# Designing a minibinder against a Sel1 repeat protein

The target was a Sel1 repeat family protein from Flavobacteriales.

Target sequence: MMMAYSDGKGVEPNYPKAFEYAMKCALNNDATCMFNVVTAYKDGIGTEKSKGKMLEWAYKLGKLKNPENLNLSGRITSARLNLAYMFRDGIDLEKDIYKSYVWFLIYNENKRDFSVFQQDDVVKEIQEVEKKLTKKQKSEAITEAEKILERKLLNLSNLYKSDI

Starting binder sequence: GRVIEVNLIAPNGESISFALVVKSPEEQRKALLKVLKKLNVSEKRIEEVLKIVEEEAKKRSYFDVITVPLN

Structure prediction before any mutation:
């Protein structure tokens, strides 16, 4: 977890310098660097602890297009699932069941690329969130998810499927 | 709930990454075992990896990664 940067003087971490480089890299839409920026703001590593900035960068990470590289795609997909849970449970942000559902829909798009081997449980949790939404809200969530991804959802037919 | 990333490192240096939903140790173990059984990993190493992930998951929150060598 610790992000380290050596300025050639030894092995001691220079957390502020490591954060600076992570941010420059993240501004170029690198998923790993974005993940590191999220963690840095979450824990105050090399920068101030900030839930607002952590969330801002978590959104940027979750919005990335999934590349063919499965490890990078999995990092993006796991970020989407984290956002869905954070909104569902009110973790470090205000609980918002509608936004939770939007992020579950986005997560669903690439869940096969990075296996969540507990998919039976996630499907049940999606269904529980759906029970709290009107038919209109569910339709609006699809539109919102497509706006975030800048494309149509392609995996809705598998929303309730696990074991993939 | 929370999700952490588990990054498994094969002897050849290649990595395999997946999301782990942090739940009870028993549920996490069941899920991780499914992944490890698909890999050519000794039963002894499988048990070691399961224990490492269980202990590390207790220390982690959301947007964290655990890296574990398979050999």
């Amino acid at each position: 977890m610790m992000m380290a940067y050596s300025d050639g003087k030894g092995v001691e971490p220079n957390y502020p310098k490591a954060f600076e480089y992570a941010m420059k890299c993240a501004l170029n839409n690198d998923a790993t660097c974005m993940f590191n920026v999220v963690t840095a703001y979450k824990d105050g590593i090399g920068t101030e602890k900030s839930k607002g900035k952590m969330l801002e960068w978590a959104y940027k990470l979750g919005k990335l297009k999934n590349p063919e590289n499965l490890n990078l795609s999995g990092r993006i997909t796991s970020a989407r699932l984290n956002l869905a849970y954070m909104f569902r449970d009110g973790i470090d942000l205000e609980k918002d069941i509608y936004k939770s559902y939007v992020w579950f829909l986005i997560y669903n798009e690439n869940k096969r690329d990075f296996s969540v081997f507990q998919q039976d449980d996630v499907v049940k949790e999606i269904q529980e969130v759906e029970k709290k939404l009107t038919k209109k809200q569910k339709s609006e969530a699809i539109t919102e998810a497509e706006k975030i991804l800048e494309r149509k959802l392609l995996n809705l037919s598998n929303l309730y499927k696990s074991d993939i | 709930g929370r999700v952490i990333e588990v990054n498994l490192i094969a002897p050849n240096g290649e990595s395999i990454s997946f999301a782990l939903v942090v739940k009870s140790p028993e549920e996490q173990r069941k899920a991780l075992l499914k992944v490890l059984k698909k890999l050519n990993v000794s039963e002894k190493r499988i048990e070691e990896v399961l224990k490492i992930v269980e202990e590390e998951a207790k220390k982690r929150s959301y947007f964290d990664v655990i890296t574990v060598p398979l050999n």

Every structure and binding effect here came from computation, and none from measurement.

## The binder's strands and the loop around position 63

The first candidate combined V3I and F63R, and by the model it was far less likely to bind than the starting design. Val3, on the binder's first strand, had rested against target Leu81, Asn82 and Tyr85. Phe63, in a binder loop, had filled a largely hydrophobic pocket formed by target Phe35, Val38, Ala58, Ala79, Asn82 and Met86. The candidate could not be placed reliably, so its new contacts were unknown. Burying a charged arginine was a plausible cost, although the isoleucine could have contributed.

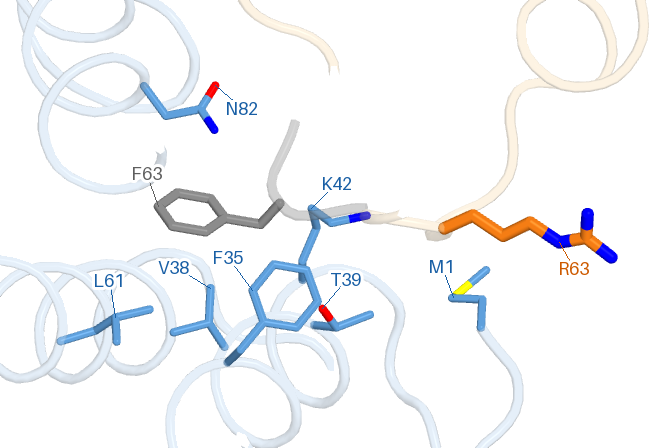
F63R laid onto the earlier design's pose, with the old side chain gray, the new one orange, and target residues including Phe35, Val38 and Asn82 blue. Only one of the repeated predictions is pictured each time, with dashes for its possible hydrogen bonds; the text counts only contacts that most of the models share.

Next came K23Q with A31Q, which left the predicted likelihood of binding about the same. In a binder loop, Gln23 stayed against target Asp121 and turned lysine's salt bridge with target Glu125 into a hydrogen bond. On the binder's first helix, Gln31 lost the contact that alanine had made with target Gln118. Neither that contact nor the salt bridge seemed essential, and the starting design remained the best design so far.

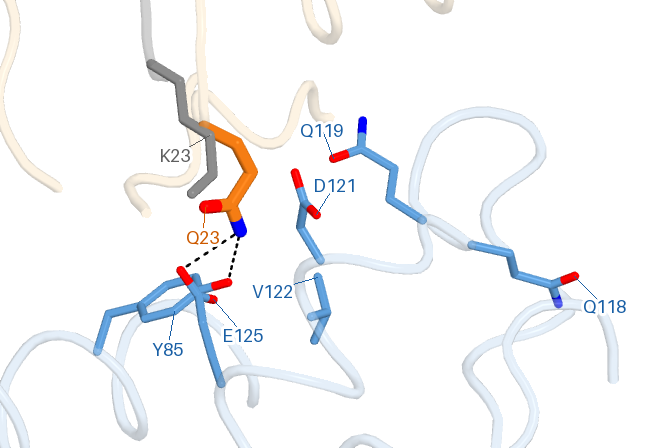
K23Q, with target residues including Gln118, Asp121 and Glu125.

Pairing V3D with F18R was computed to be strongly unfavorable. Binder Val3 had lain beside target Leu81 and Tyr85, while Phe18, on the binder's second strand, had leaned on target Phe117. No dependable bound structure emerged. Both replacements put a charge where a nonpolar side chain had met a nonpolar surface, so either could have been responsible.

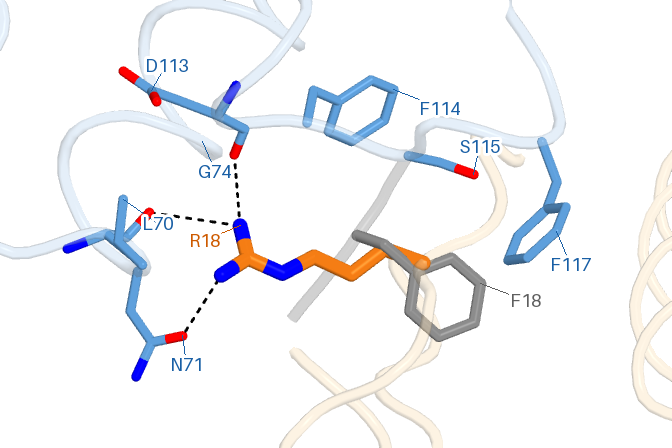
F18R, with target residues including Asp113, Phe114 and Phe117.

With L20F and S61D, the computed effect was roughly neutral. Binder position 20, on the second strand, only grazed the target as either leucine or phenylalanine. In the binder's loop, Asp61 formed a salt bridge with target Lys42 where serine had formed a hydrogen bond. You might expect a reward for that, but charge pairs near the surface compete with water and often add little. Neither replacement was kept.

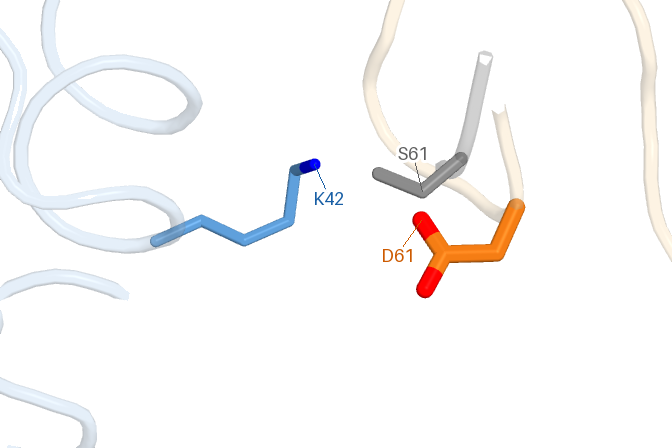
S61D beside target Lys42.

The candidate carrying V21R and V35A was, by the model, about as likely to bind as the start, and was also set aside. On the binder's second strand, Arg21 preserved valine's contacts with target Tyr85 and Gln118. It added a salt bridge to target Glu125 but approached the positive target Arg88, so attraction and repulsion may have cancelled. On the binder's helix, the smaller Ala35 still reached target Phe117.

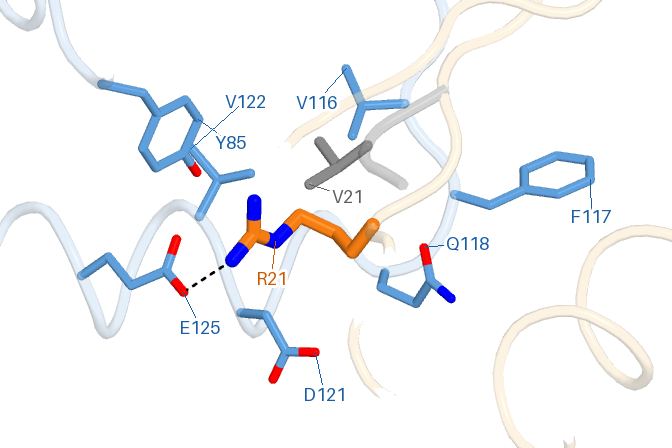
V21R, with target residues including Tyr85, Gln118 and Glu125.

E5V together with F63Y made the design less likely to bind, by the model. Glu5, on the binder's first strand, had formed a salt bridge with target Arg75, which valine could not make. Tyrosine added just a hydroxyl to the ring at binder position 63, but a buried hydroxyl needs both room and a partner. The predicted placement was too uncertain to show whether either problem mattered.

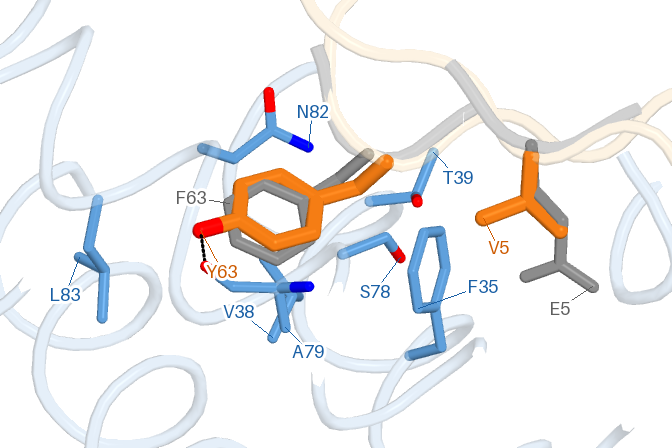
F63Y and E5V, with target residues including Phe35, Val38, Ser78 and Asn82.

R60E and F63V followed, and were computed to be highly unfavorable. Arg60, in the binder's loop, had only brushed target Met1, whereas binder Phe63 had been surrounded by target side chains. There was no trustworthy new arrangement to inspect, but the likelier explanation was that a short, branched valine could not fill the space left by the ring.

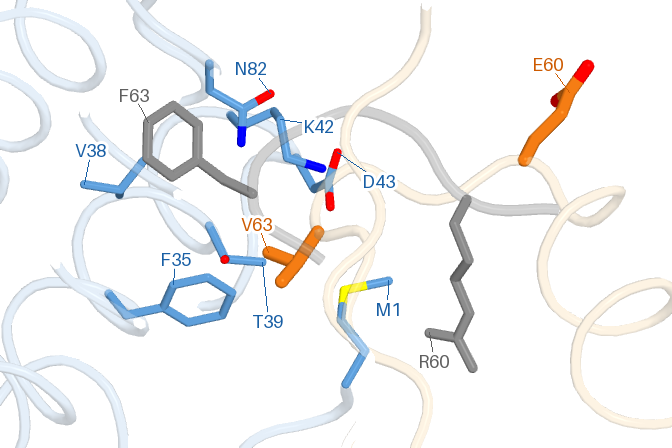
F63V and R60E laid onto the earlier design's pose, with target residues including Met1, Phe35, Val38 and Lys42.

For S15E with V21I, the model saw essentially no change, and the starting design stayed in place. On the binder's second strand, Glu15 gave up serine's hydrogen bond to target Asn71 and found no lasting partner. Binder Ile21 met target Tyr85 and Gln118 just as valine had. Perhaps both replacements were harmless, or perhaps a loss at one concealed a gain at the other.

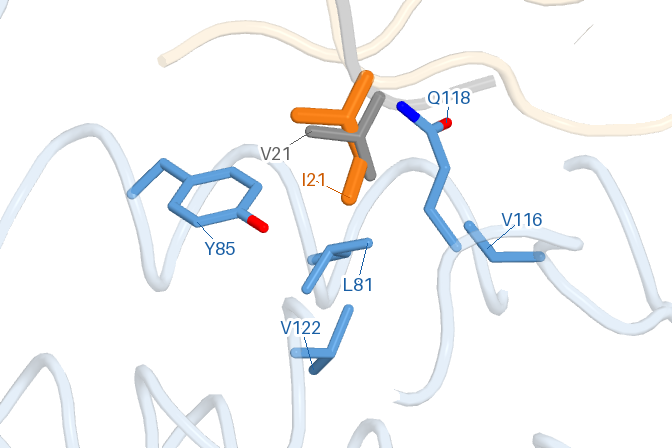
V21I, with target residues including Leu81, Tyr85 and Gln118.

A19V and L20W, neighbors on the binder's second strand, were computed to be about neutral and were not carried forward. Val19 retained alanine's contact with target Phe114 and also reached target Ser78, while binder Trp20 settled against target Phe117. Meanwhile, binder Val21 and Ala31 stopped packing against target Gln118. The added bulk seemed to redistribute contact without improving the fit.

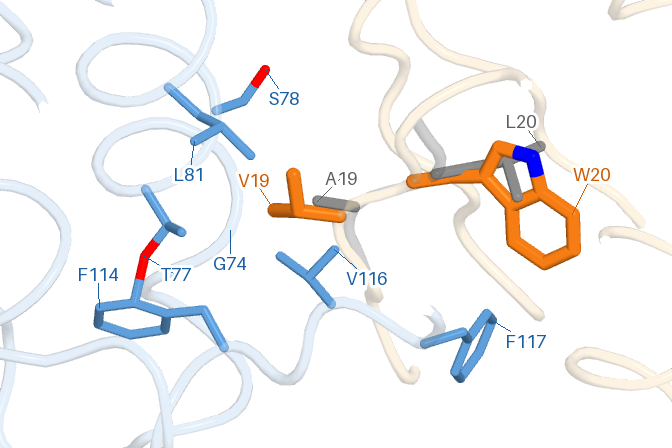
A19V and L20W, with target residues including Ser78, Phe114 and Phe117.

The model judged R60W with F63Y much less likely to bind. It found no convincing placement, so there was no evidence that tryptophan improved on binder Arg60's glancing contact with target Met1. Notice that tyrosine at binder position 63 had now fared poorly with different companions, suggesting that the pocket around target Val38 and Ala79 disliked the hydroxyl.

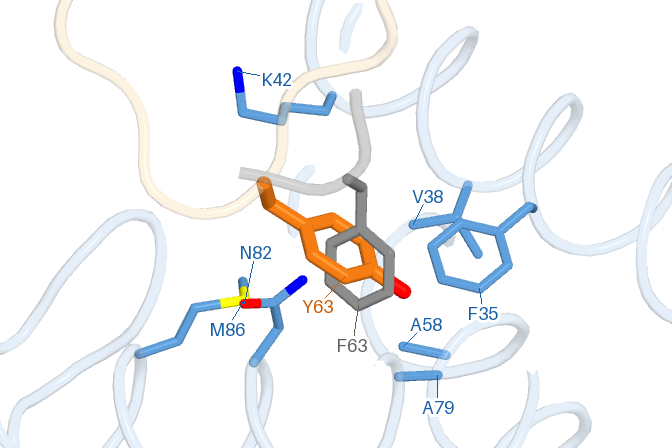
F63Y, with target residues including Phe35, Val38, Ala58, Ala79 and Met86.

Combining F63Y with D64Y was computed to be very unfavorable as well. Asp64, on the binder's third strand, had paired with target Lys42 while sitting near the negative target Asp43. Tyrosine would have removed both the attraction and the repulsion. Without a reliable structure, that trade could not be assessed, and F63Y remained the recurring suspect.

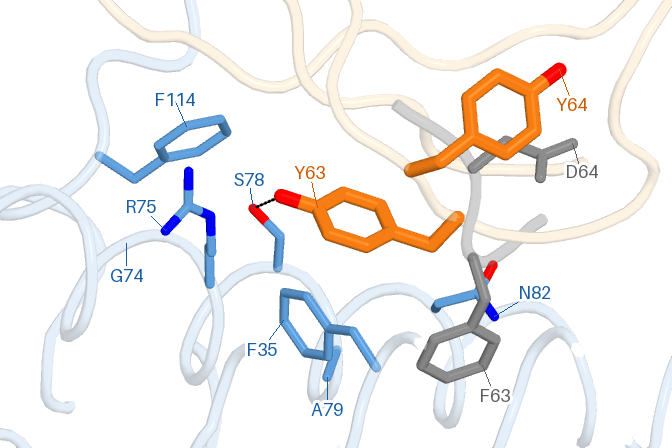
F63Y and D64Y, with target residues including Phe35, Arg75, Ala79 and Asn82.

## The strands facing the target helix around Ser78

The next candidate carried E5N and A19P, and by the model it was far more likely to bind. Binder Asn5 exchanged glutamate's salt bridge with target Arg75 for packing against target Phe35 and Ser78, plus a hydrogen bond to that serine. Binder Pro19 kept alanine's contact with target Phe114 and extended to target Ser78 and Leu81.

Both replacements therefore converged on the same target helix. A short, neutral amide may have suited close approach to the serine, while proline offered a compact nonpolar ring and may have stiffened the backbone. Since they arrived together, neither could claim the credit alone. This became the best design so far, and both were carried forward.

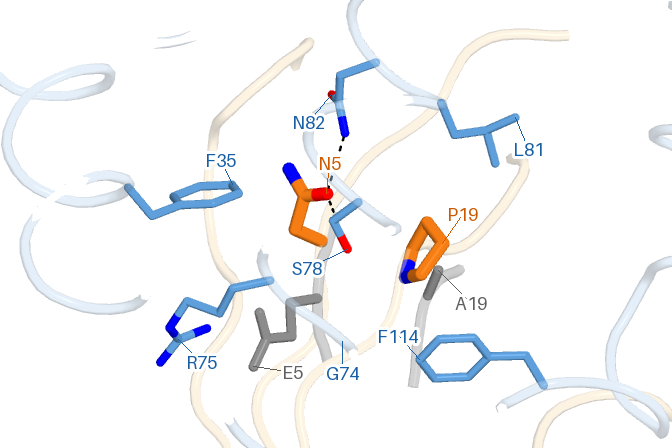
A19P and E5N, with target residues including Phe35, Ser78, Leu81 and Phe114.

On that new background, I16R with S17G was computed to be unfavorable. Position 16, on the binder's second strand, barely reached target Asn71 before or after. Binder Ser17 had by now been lying against target Gly74 and Arg75 and hydrogen bonding to the latter, whereas glycine offered only a backbone hydrogen bond to target Asn71. Binder Asn5 also lost touch with target Phe35. One reasonable reading was that glycine loosened the strand as well as removing its side chain contacts.

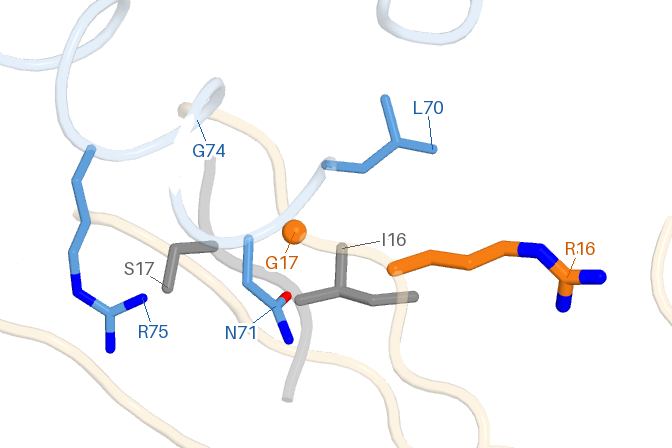
S17G and I16R, with target Leu70, Asn71, Gly74 and Arg75.

## The pocket by target Val38 and the neighboring strand contacts

L20D and F63M gave a candidate that the model found far less likely to bind than the best design so far. In that design, binder Leu20 rested on target Phe117, a poor neighbor for a charged aspartate. Binder Phe63 occupied its pocket, with backbone hydrogen bonds to target Thr39 and Asn82. The candidate had no dependable bound arrangement, and disruption at either site was plausible.

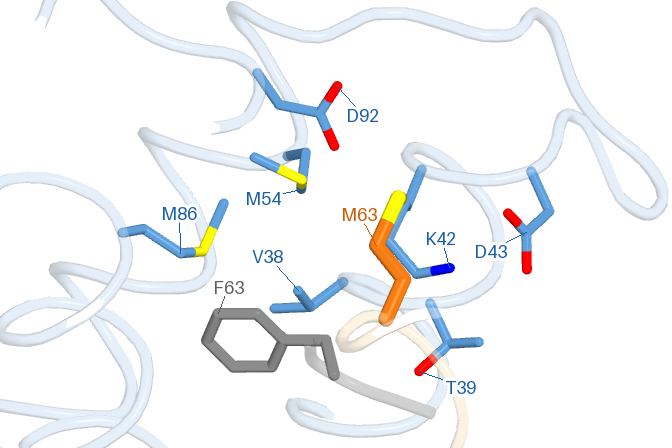
F63M laid onto the earlier design's pose, with target residues including Val38, Thr39, Lys42 and Met86.

Then came N5E with I9Q, computed to be strongly unfavorable. Binder Glu5 regained its salt bridge with target Arg75 and still touched target Phe35, but lost asparagine's contacts with target Ser78. Binder Pro19 also slipped away from target Leu81. Position 9, on the binder's first strand, had no persistent target contact in either form. This pointed toward asparagine mattering at position 5, although Gln9 could have disturbed the binder's own fold.

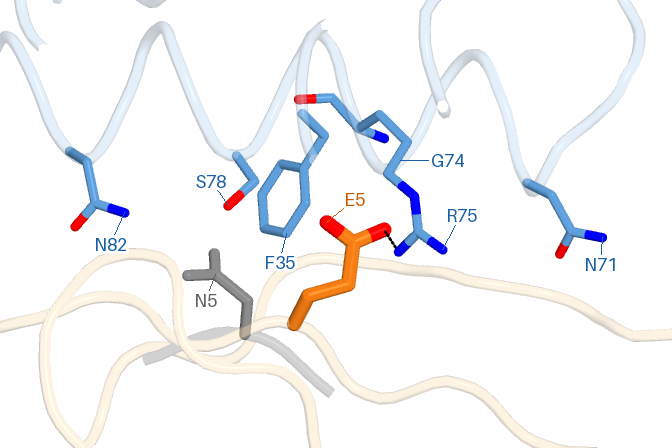
N5E, with target residues including Phe35, Arg75 and Ser78.

With V21A and F63M, binding became less likely, by the model. This time the new contacts could be read. Binder Met63 stayed in the pocket, kept the backbone hydrogen bonds and reached target Leu83, but missed target Phe35 and Ala58. Binder Ala21 kept its backbone hydrogen bond to target Gln118 while losing valine's packing there. A flexible chain seemed an incomplete substitute for a flat ring, though the smaller alanine may have shared the blame.

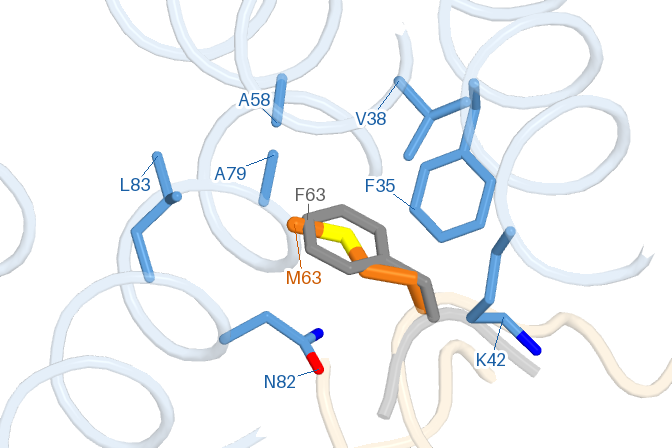
F63M, with target residues including Phe35, Ala58, Ala79 and Leu83.

F63M alongside D64P was computed to be unfavorable by a wide margin, and the model could not settle on a placement. Proline removed the charge that had linked binder Asp64 to target Lys42. It also restricted the backbone immediately beside the pocket residue, which may have compounded the loss of the binder's Phe63 ring.

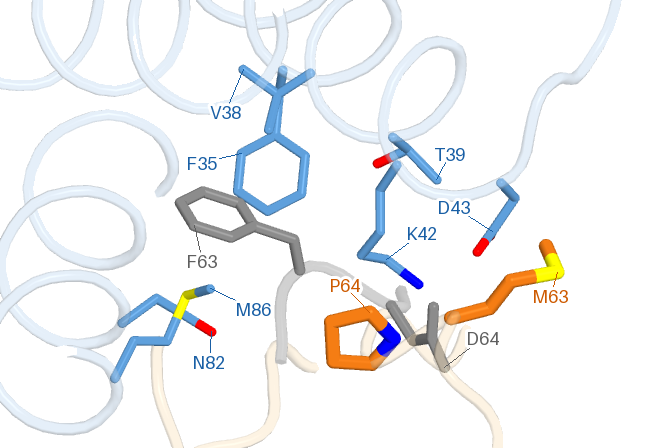
F63M and D64P laid onto the earlier design's pose, with target residues including Phe35, Lys42, Asp43 and Asn82.

N7A with V21I was more likely to bind, by the model, and became the best design so far. Binder Ile21 kept valine's packing and backbone hydrogen bond with target Gln118 and also reached target Leu81 and Tyr85. Ala7, on the binder's first strand, only skimmed the target, as asparagine had. Nearby, binder Asn5 gained a hydrogen bond to the backbone of target Gly74, and binder Ser17 to the backbones of target Asn71 and Arg75.

Remember that V21I had made no difference when paired with S15E in the starting design. The gain here might have come from Ala7 letting the strands settle, from Ile21 fitting the altered background, or from both.

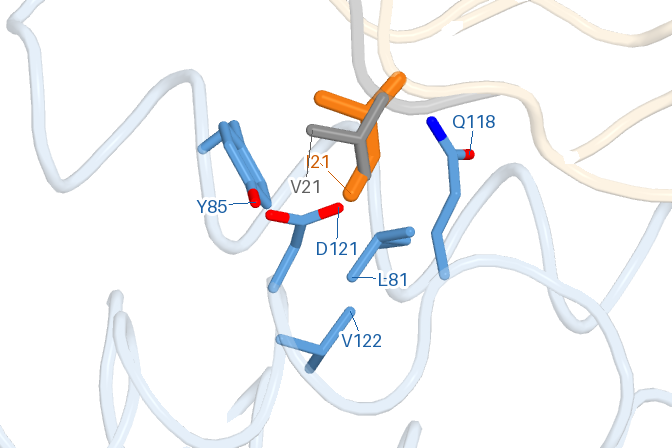
V21I, with target residues including Leu81, Tyr85, Gln118 and Val122.

## The interface as a whole

That candidate was the best overall. It carried E5N, N7A, A19P and V21I, and by the model it was far more likely to bind than the start.

Final binder sequence: GRVINVALIAPNGESISFPLIVKSPEEQRKALLKVLKKLNVSEKRIEEVLKIVEEEAKKRSYFDVITVPLN

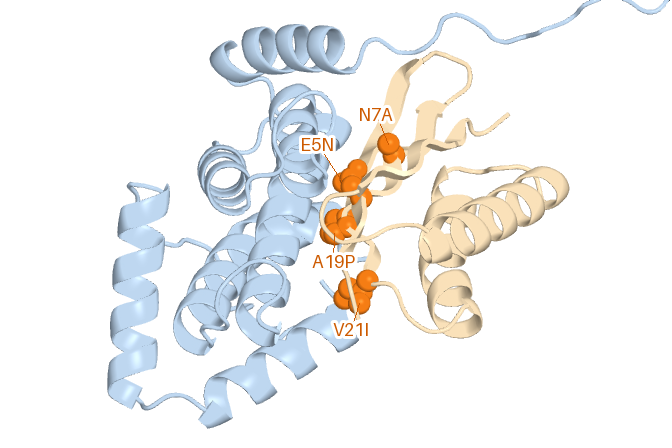
The whole final complex, with the target pale blue, the binder pale orange, and the side chains that differ from the start as orange spheres.

So what did this target want from a binder? The predictions most consistently favored phenylalanine at binder position 63, in the pocket lined by target Phe35, Val38, Ala58, Ala79 and Met86. Every candidate with arginine, valine, tyrosine or methionine there fared worse, although each also carried another replacement. On either side, binder Tyr62 lay against target Tyr85, Met86 and Ile91, and binder Asp64 paired with target Lys42.

Along the binder's strands, the predictions favored small polar side chains, Asn5 and Ser17, hydrogen bonding to the target between Asn71 and Ser78, with a small Ala7 nearby. They favored nonpolar Val3, Pro19 and Ile21 around target Leu81, and retained the binder's aromatic Phe18 against target Phe114 and Phe117. Binder positions 15, 23, 31, 35 and 61 appeared to tolerate the replacements tried.

As far as paired replacements could show, the predictions argued against charges at binder positions 3, 18 and 20, glycine at 17, proline at 64 and a return to glutamate at 5. No candidate that introduced a salt-bridging side chain came out ahead. The predictions favored close nonpolar packing and short, neutral hydrogen-bonding side chains, with the binder's Phe63 left in its pocket.